# Side-chain replacements in a nanobody against a DUF2478 protein

The target is the DUF2478 domain-containing protein of Aliiroseovarius crassostreae.

Target sequence: MKLAYVIAPGRGKTNELLAGVADALGERGLRLAGTVQLDTERAEEFHCDMDVLVLPDGPKIRISQYLGANARGCKLNPEALEMAVAATETQITKGADLLIVNKFGKQEAEGRGFRHAVGEALSRDIPAIIGVAGTTVDAFLDYVGDAEELPPEPDALLSWALEATGQTK

Starting nanobody, numbered sequentially along the chain: QVQLQESGGGLVQAGGSLRLSCAGSGRFSRFYIVAWFRQAPGKEREFVSSIDLAEGPTVYRDSVKGRFTIARDNAANAVYLQMNSLKPEDTAVYYCAAHSTTDNSLYWGQGTQVTVSS

Structure prediction before any mutation:
């Protein structure tokens, strides 16, 4: 089983890296499963819209929640996250060459979210690239056993993915 | 704004069956995914099952696989959860949730109580 993870400084950088790799692999015709987070520009700085695109072609699901005018920061909507997980498991069942999970974070460390989907991909020998929060990397490694940490650079992620999926060059 | 209403809950003996319905005030074609969640007293709300309305695939929590079936009924503009071989641990309030294609948000029903007696 081939499994890699990335811990990028700054939240926006990991999202950019994983979305870029997903685009590049999709252009090469690979069957992708999983999610990438989309950065949505808003008119007001205090709104927080965390949307994920379920690979390959949707749906787009809002996984944040805005809890009124006084909400601070992005609050995860755990039930929305579970909807994205369900859609991802559907894609894994259809067949996938590579799984991309934008974030293995607190939900996953606590046994929810994408934790089961990552385990399912491992059991099916589907290679995976996982974005991991620095605060949950120990929980991630405890769960998966062993994984390759990749530099947070587009070429490193793409090269790893092409090799893991059996693509030449 | 779309309104969702669950129905079909009730009291049933272990081993029995119930059929829950989730009806929407608008056509379900505006949704991509419809899901059932449940919440037992003192526990977090948990995923039960979902159906992809565009392509039809279904997903089930492991503990309900083989016992529960989610399906769409276009004639009634509804999604159903058929629950067979019910167990006391299935006791919970069951909620319908739908993902809207227009704003990427989830919409929720009010919930319907399911109680399974031993």
């Amino acid at each position: 089983m081939k499994l890699a993870y990335v811990i990028a400084p700054g939240r926006g950088k990991t999202n950019e890296l994983l979305a870029g790799v997903a685009d590049a692999l999709g252009e090469r015709g690979l069957r992708l499963a999983g999610t990438v987070q989309l950065d949505t520009e808003r008119a007001e700085e205090f709104h927080c819209d965390m949307d994920v695109l379920v690979l390959p072609d949707g749906p787009k699901i809002r996984i944040s929640q805005y809890l009124g005018a006084n909400a601070r920061g992005c609050k995860l909507n755990p039930e929305a996250l579970e909807m994205a997980v369900a859609a991802t498991e559907t894609q894994i069942t259809k067949g996938a060459d590579l799984l991309i999970v934008n974030k293995f974070g607190k939900q996953e460390a606590e046994g929810r979210g994408f934790r089961h989907a990552v385990g399912e991909a491992l059991s099916r020998d589907i290679p995976a690239i996982i974005g991991v929060a620095g605060t949950t990397v120990d929980a991630f490694l405890d769960y998966v056993g062993d994984a390759e940490e990749l530099p947070p650079e587009p070429d490193a992620l793409l090269s790893w993915a092409l090799e893991a999926t059996g693509q030449t060059k | 704004q779309v309104q969702l209403q669950e129905s079909g809950g009730g009291l049933v003996q272990a081993g029995g069956s119930l059929r829950l319905s989730c009806a929407g005030s608008g056509r379900f074609s505006r949704f991509y995914i419809v899901a059932w969640f449940r919440q037992a007293p003192g526990k977090e709300r948990e995923f039960v099952s979902s159906i992809d309305l565009a392509e039809g695939p279904t997903v089930y929590r492991d503990s309900v696989k083989g016992r529960f079936t989610i399906a769409r009924d276009n004639a009634a503009n509804a999604v159903y959860l058929q629950m067979n071989s019910l167990k006391p641990e299935d006791t919970a309030v069951y909620y319908c949730a739908a993902h809207s294609t227009t704003d990427n948000s989830l919409y929720w029903g009010q919930g319907t109580q399911v109680t399974v007696s031993s």

All structures and effects described here come from comparing computed predictions, and none has been measured.

1. Seemingly, the S100R variant's predicted affinity is far lower than that of the starting design, our first reference. The binder's Ser100, in CDR3, has no consistent contact with the target, and with arginine there the nanobody cannot be placed reliably. The loop may have trouble accommodating a long, charged side chain, but the contacts offer no explanation.

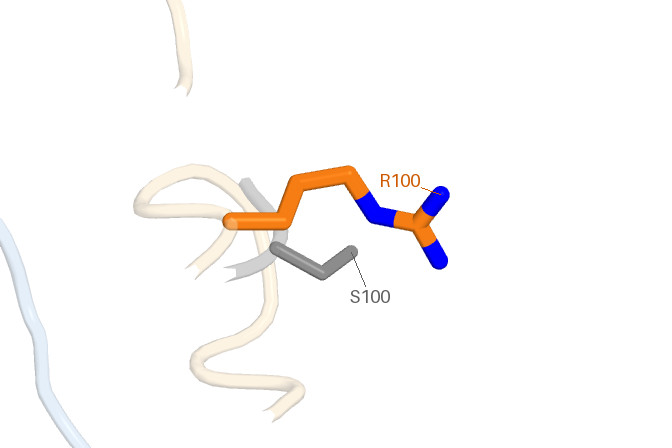
S100R is overlaid on the reference pose, with the old side chain gray and the new one orange; target residues, blue in other close-ups, are too distant to draw. In every panel, a dashed line is a polar contact in that particular model; some don't hold up in repeat predictions, and the text doesn't count them.

2. After I33T, the binder is expected to show a loss in affinity relative to the reference. Its Ile33, in CDR1, rests against the target's Met83 and Ala87. Threonine reaches only Met83, and the binder's Phe37 also loses touch with target Glu82. A smaller, more polar side chain probably covers this nonpolar stretch of helix less well, and Ile33 stays.

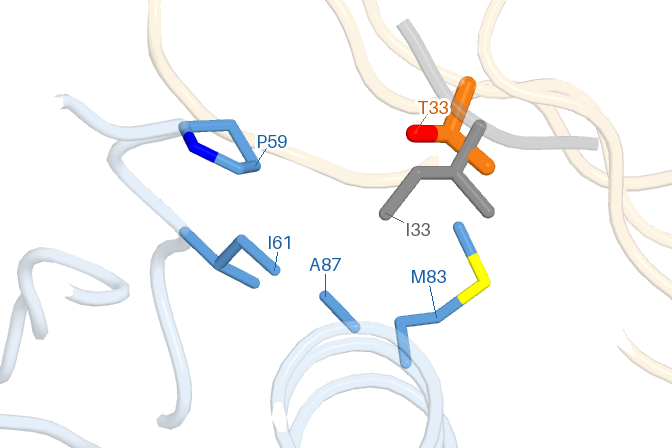
I33T is shown with target Pro59, Ile61, Met83 and Ala87.

3. Put simply, Y32V, V59I and A97L together are predicted to make the binder stick far less tightly. In the reference, binder Tyr32 lies against target Pro59, binder Val59 meets target Ala86, and binder Ala97 just grazes target Met83. The variant has no dependable binding arrangement. Losing the aromatic ring or adding bulk beside the helix could be responsible, and none of the replacements is kept.

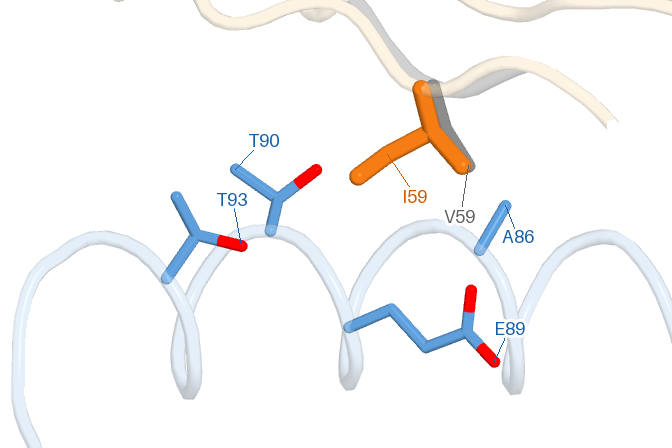
V59I is shown with target Ala86, Glu89, Thr90 and Thr93.

4. With S50N and L106R, affinity is estimated to be far lower than that of the reference. The binder's Ser50 only brushes target Ala86, whereas its Leu106, in CDR3, sits against target Glu79, Ala80 and Met83. The variant's position on the target is uncertain. Despite the nearby glutamate, arginine may be a poor match for this largely nonpolar spot, though S50N could also contribute. Both are dropped.

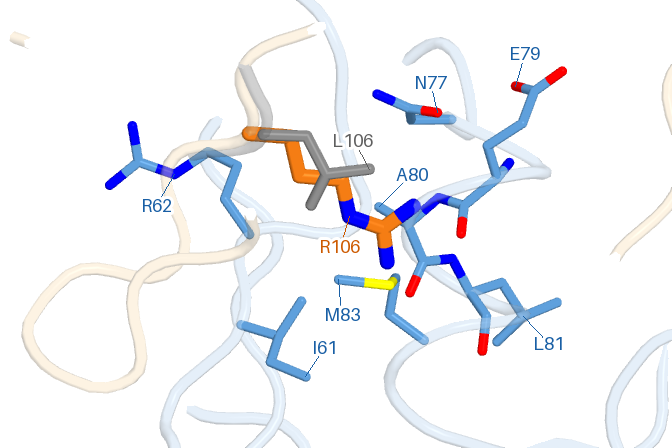
L106R is overlaid on the reference pose near target residues including Ile61, Glu79, Ala80 and Met83.

5. The variant with D52E, L53I and N104P gains predicted affinity and becomes the reference. In CDR2, Asp52 has no stable contact, but the longer Glu52 reaches target Thr90 and forms a salt bridge with target Lys94. Binder position 53 has no lasting contact before or after. In CDR3, Pro104 retains asparagine's packing against target Lys60 and Ile61 and its backbone hydrogen bond with Arg62, and now packs against Arg62 too. Elsewhere, binder Arg45 gains a salt bridge with target Glu79, and binder Ile33 shifts from target Met83 to Ala86. Glutamate's reach and proline's rigidity are both plausible benefits, but their effects cannot be separated.

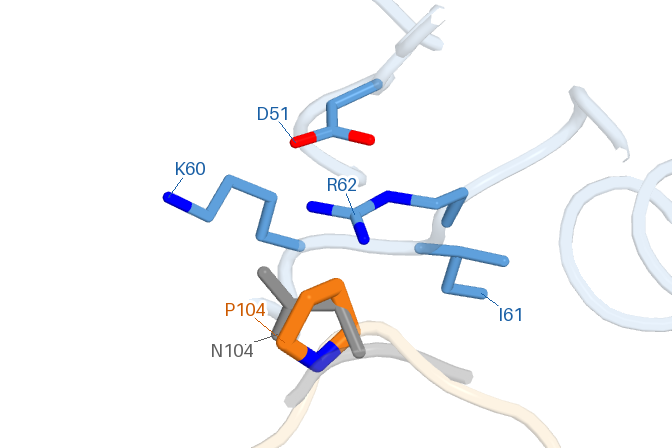
N104P is shown with target Asp51, Lys60, Ile61 and Arg62.

6. Introduced into the binder, A35V, S50M and L106K give a modelled affinity that is severely compromised. In the reference, the binder's Ala35 and Leu106 both press on target Met83, while its Ser50 skims target Ala86. No trustworthy complex emerges for the variant. Larger residues at 35 and 50 may crowd the helix, and lysine at 106, like arginine earlier, brings charge to a hydrophobic contact. The reference stands.

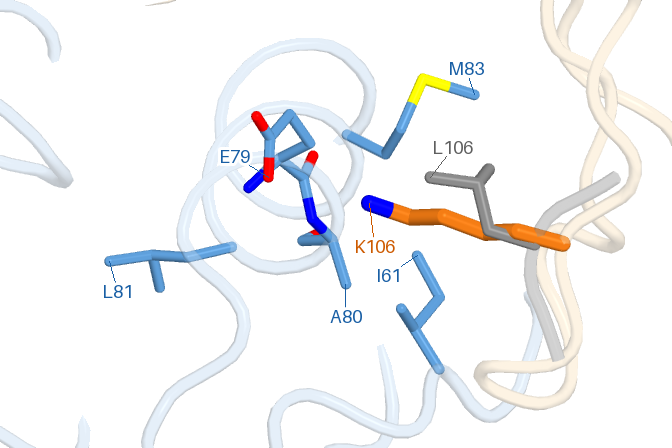
L106K is overlaid on the reference pose with target Ile61, Glu79, Ala80, Leu81 and Met83.

7. The variant with Y32L, V59I and P104A appears, in the prediction, to have far lower affinity than the reference. Each new residue keeps its predecessor's partners: target Pro59 for Leu32, target Glu89 for Ile59, and target Lys60, Ile61 and Arg62 for Ala104. Binder Ile33 moves back from target Ala86 to Met83. These contacts do not explain so large a loss. The variant is discarded, like variant 3, which also carries V59I and lacks the ring at 32.

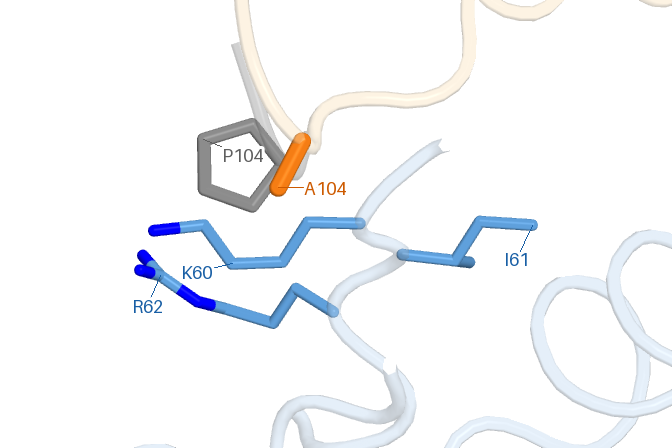
P104A is shown with target Lys60, Ile61 and Arg62.

8. After H99I, the binder is predicted to show a gain in affinity over the reference. Its His99, in CDR3, contacts target Pro59 and Ile61 and hydrogen-bonds to the backbone of Lys60. Isoleucine gives up that bond, keeps the packing and also reaches target Met83. Binder Ile33 switches from target Ala86 to Met83, and binder Arg45 loses its salt bridge with target Glu79. Hydrophobic packing between the target's strand and helix seems to outweigh the lost polar interactions. H99I is carried forward.

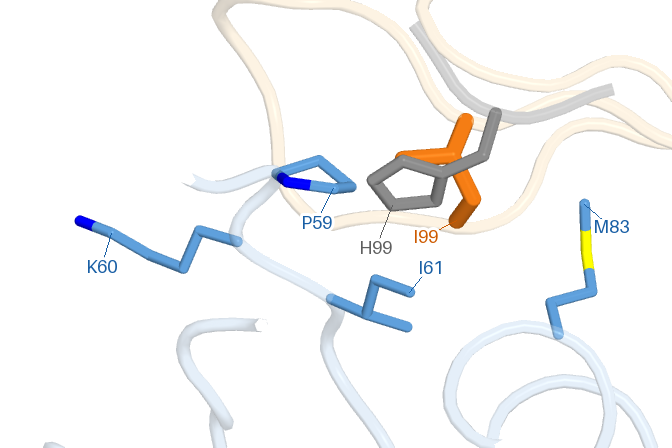
H99I is shown with target Pro59, Lys60, Ile61 and Met83.

9. In short, A98D and P104V are expected to make the binder hold the target much less tightly. Binder residue 98 hardly reaches target Met83 in either form. Val104 preserves proline's contacts with target Lys60, Ile61 and Arg62 but loses one with Asp51. In CDR2, Pro57 adds contact with target Lys94, and Val59 with target Glu89 and Thr90. The contacts leave the size of the loss unexplained, though a charge near the hydrophobic patch may be costly. Neither replacement is kept.

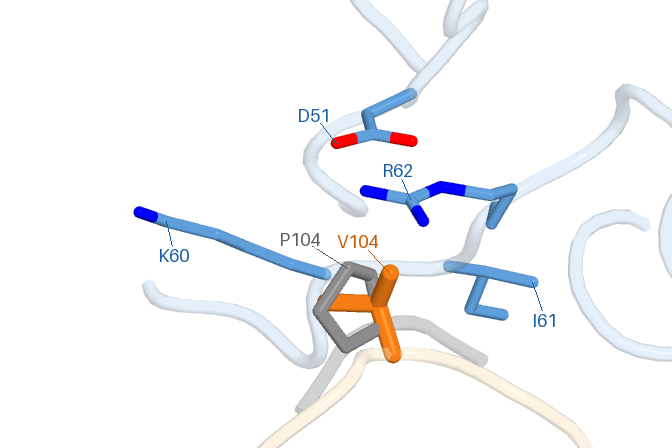
P104V is shown with target Asp51, Lys60, Ile61 and Arg62.

10. The affinity of the variant with A35K, P104Y and L106K is estimated to be far below that of the reference. Originally, the binder's Ala35 and Leu106 both touch target Met83, and its Pro104 lies along the target strand. The variant cannot be positioned with confidence. Placing lysines around a methionine is a likely cause, although the bulky tyrosine may play a part. The reference is unchanged.

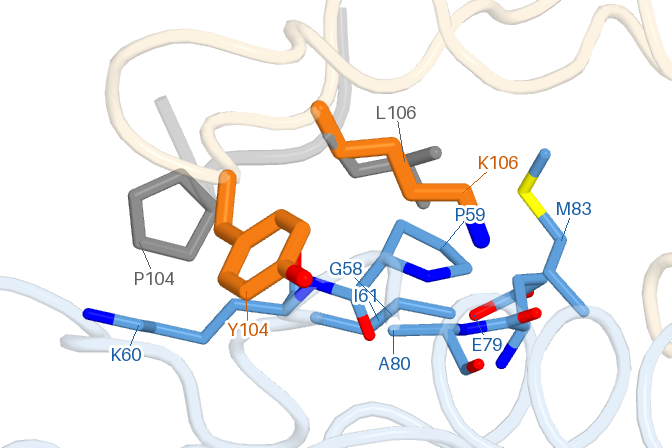
P104Y and L106K are overlaid on the reference pose near target residues including Lys60, Ile61, Glu79 and Met83.

11. The variant with I33M and P57I gains computed affinity and becomes the reference. Where the binder's Ile33 touches only target Met83, the longer, flexible Met33 spans Met83, Ala86 and Ala87. In CDR2, Ile57 extends proline's contact with target Thr90 to Thr93 and Lys94. Binder Val59 trades target Ala86 for Glu89, and binder Ile99 lets go of target Pro59. Broader coverage of the helix probably explains the gain, to which either replacement or both may contribute.

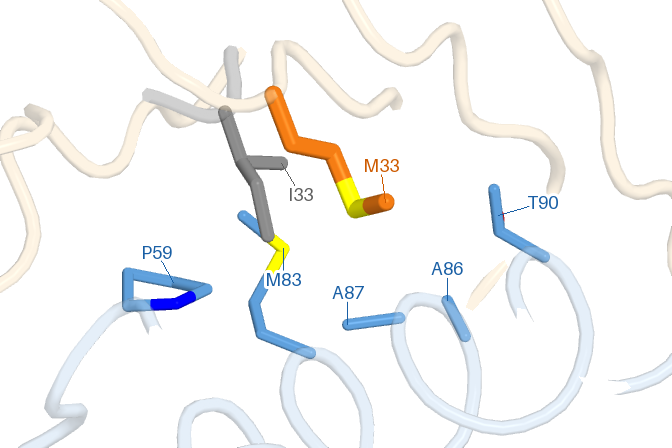
I33M is shown with target Pro59, Met83, Ala86, Ala87 and Thr90.

12. Introduced into the binder, S50R gives a predicted affinity that is compromised. Arginine packs against target Ala86, which serine only brushes, and binder Glu52 gains a hydrogen bond to target Thr90. However, the binder's Ala35 and Phe37 both lose target Met83, and Phe37 also loses target Glu82. The large side chain may prop the surfaces apart, making a local contact at its neighbours' expense. Ser50 stays.

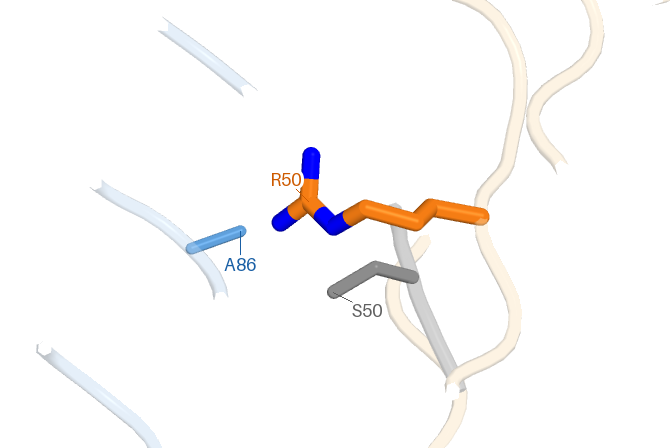
S50R is shown with target Ala86.

13. Seemingly, the variant with Y32F, A98Y and L106V has about the same modelled affinity as the reference, which is retained. Binder Phe32 keeps tyrosine's contact with target Pro59 and adds Ala87. Binder Tyr98, like alanine, scarcely meets target Met83, and Val106 keeps leucine's hold on target Ala80 and Met83. Preserving a ring at 32 and an aliphatic side chain at 106 may be what makes this combination tolerable.

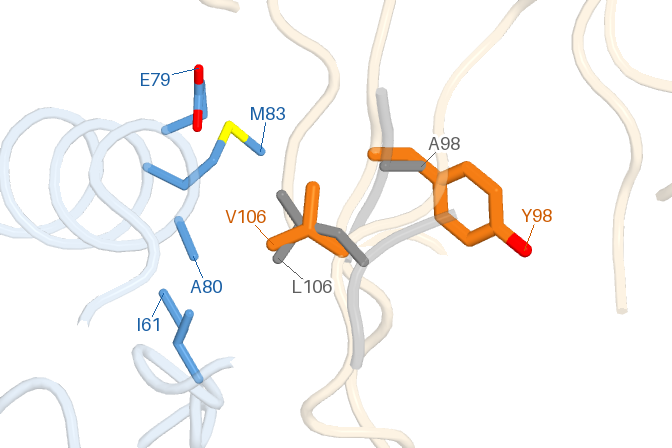
L106V and A98Y are shown with target Ile61, Glu79, Ala80 and Met83.

14. After P104R, the binder is expected to show near parity in affinity with the reference. Arginine keeps proline's packing and backbone hydrogen bond along the target strand and adds a salt bridge with target Asp51. It also brings positive charge close to the target's Lys60 and Arg62, so attraction and repulsion may cancel. Pro104 remains.

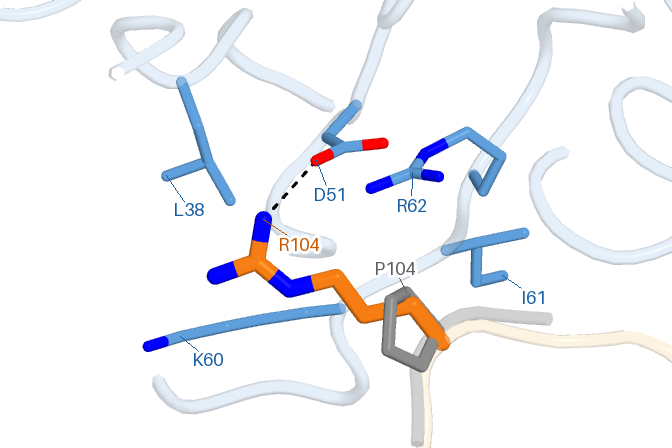
P104R is shown with target Leu38, Asp51, Lys60, Ile61 and Arg62.

15. Put simply, D103S is predicted to leave the binder sticking about as tightly as before. Aspartate and serine at this CDR3 position each make only glancing contact with target Lys60. The negative charge apparently contributes little despite the nearby lysine, and the replacement is not adopted.

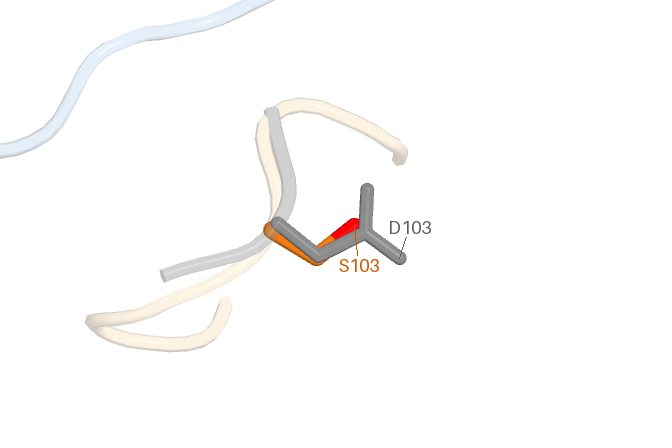
D103S is shown with no target residue near enough to draw.

16. The I57V variant's affinity is estimated to be close to that of the reference. Valine touches target Thr90, Thr93 and Lys94 just as isoleucine does, and binder Glu52 regains its salt bridge with Lys94. The smaller branched side chain seems sufficient for this part of the helix, but with no clear gain, Ile57 stays.

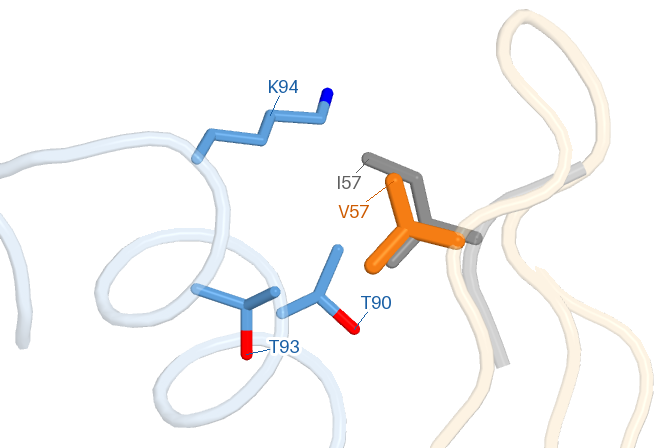
I57V is shown with target Thr90, Thr93 and Lys94.

17. The variant with Y32K, E55Y and L106F loses a great deal of predicted affinity. Binder Lys32 still meets target Pro59, though without a ring. In CDR2, replacing Glu55 reduces a salt bridge with target Lys94 to a faint touch, while binder Glu52 takes up a bridge to that lysine. Binder Phe106 keeps target Ala80 but exchanges Met83 for Glu79. Any of these replacements could account for the loss, and none is kept.

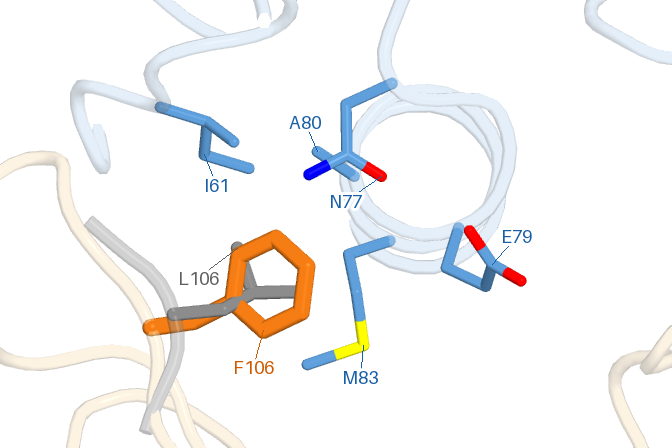
L106F is shown with target Ile61, Asn77, Glu79, Ala80 and Met83.

18. Introduced together, Y32F and P104T give a computed affinity that is roughly conserved. Binder Phe32 again touches target Ala87 as well as Pro59. Thr104 keeps proline's contacts with target Lys60, Ile61 and Arg62, including the backbone hydrogen bond, which suggests that proline's rigidity is not essential here. The reference stands.

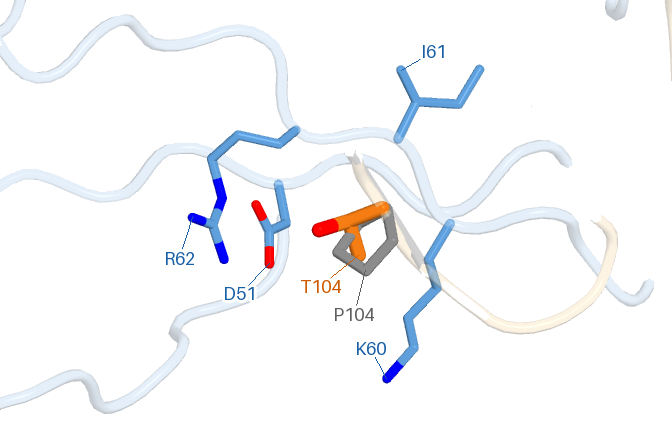
P104T is shown with target Asp51, Lys60, Ile61 and Arg62.

The best design overall is variant 11, which carries I33M, D52E, L53I, P57I, H99I and N104P. It has a confidently modelled interface and is predicted to bind far better than the starting nanobody.

Final sequence: QVQLQESGGGLVQAGGSLRLSCAGSGRFSRFYMVAWFRQAPGKEREFVSSIEIAEGITVYRDSVKGRFTIARDNAANAVYLQMNSLKPEDTAVYYCAAISTTDPSLYWGQGTQVTVSS

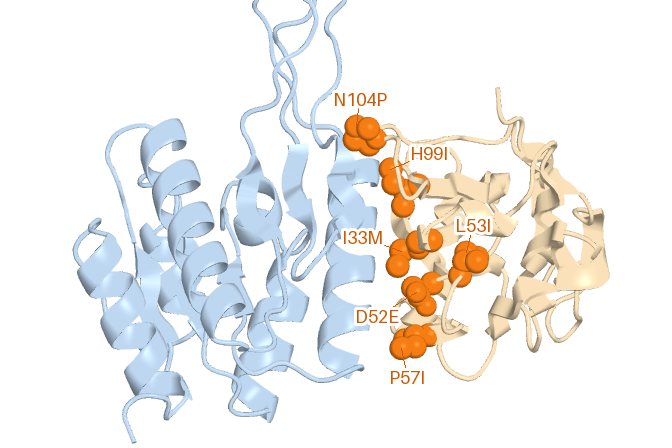
The final complex shows the target in pale blue and the binder in pale orange, with side chains that differ from the start as orange spheres.

Against this target, the predictions favor hydrophobic cover for its Met83 and the neighbouring Ile61, Ala80, Ala86 and Ala87. The binder supplies this with methionine at 33, a small alanine at 35, phenylalanine at 37, isoleucine at 99, and leucine or valine at 106. Its framework residues Arg45 and Trp108 flank the patch at target Glu79. Farther along the helix, the favored designs place a branched nonpolar residue at binder position 57 and glutamates at 52 and 55, near target Thr90 and Lys94.

Along the target strand, the predictions favor an aromatic ring at binder position 32 against target Pro59, and a backbone hydrogen bond from binder position 104 to target Arg62. Proline, arginine and threonine all appear acceptable at 104, whereas alanine and valine occur only in combinations with much lower predicted affinity.

The predictions disfavor threonine at binder position 33 and arginine at 50 or 100, each tested alone. Less certainly, because the replacements come in groups, they disfavor charge at 35, 98 or 106, extra bulk at 35, V59I, and loss of the ring at 32 or the glutamate at 55.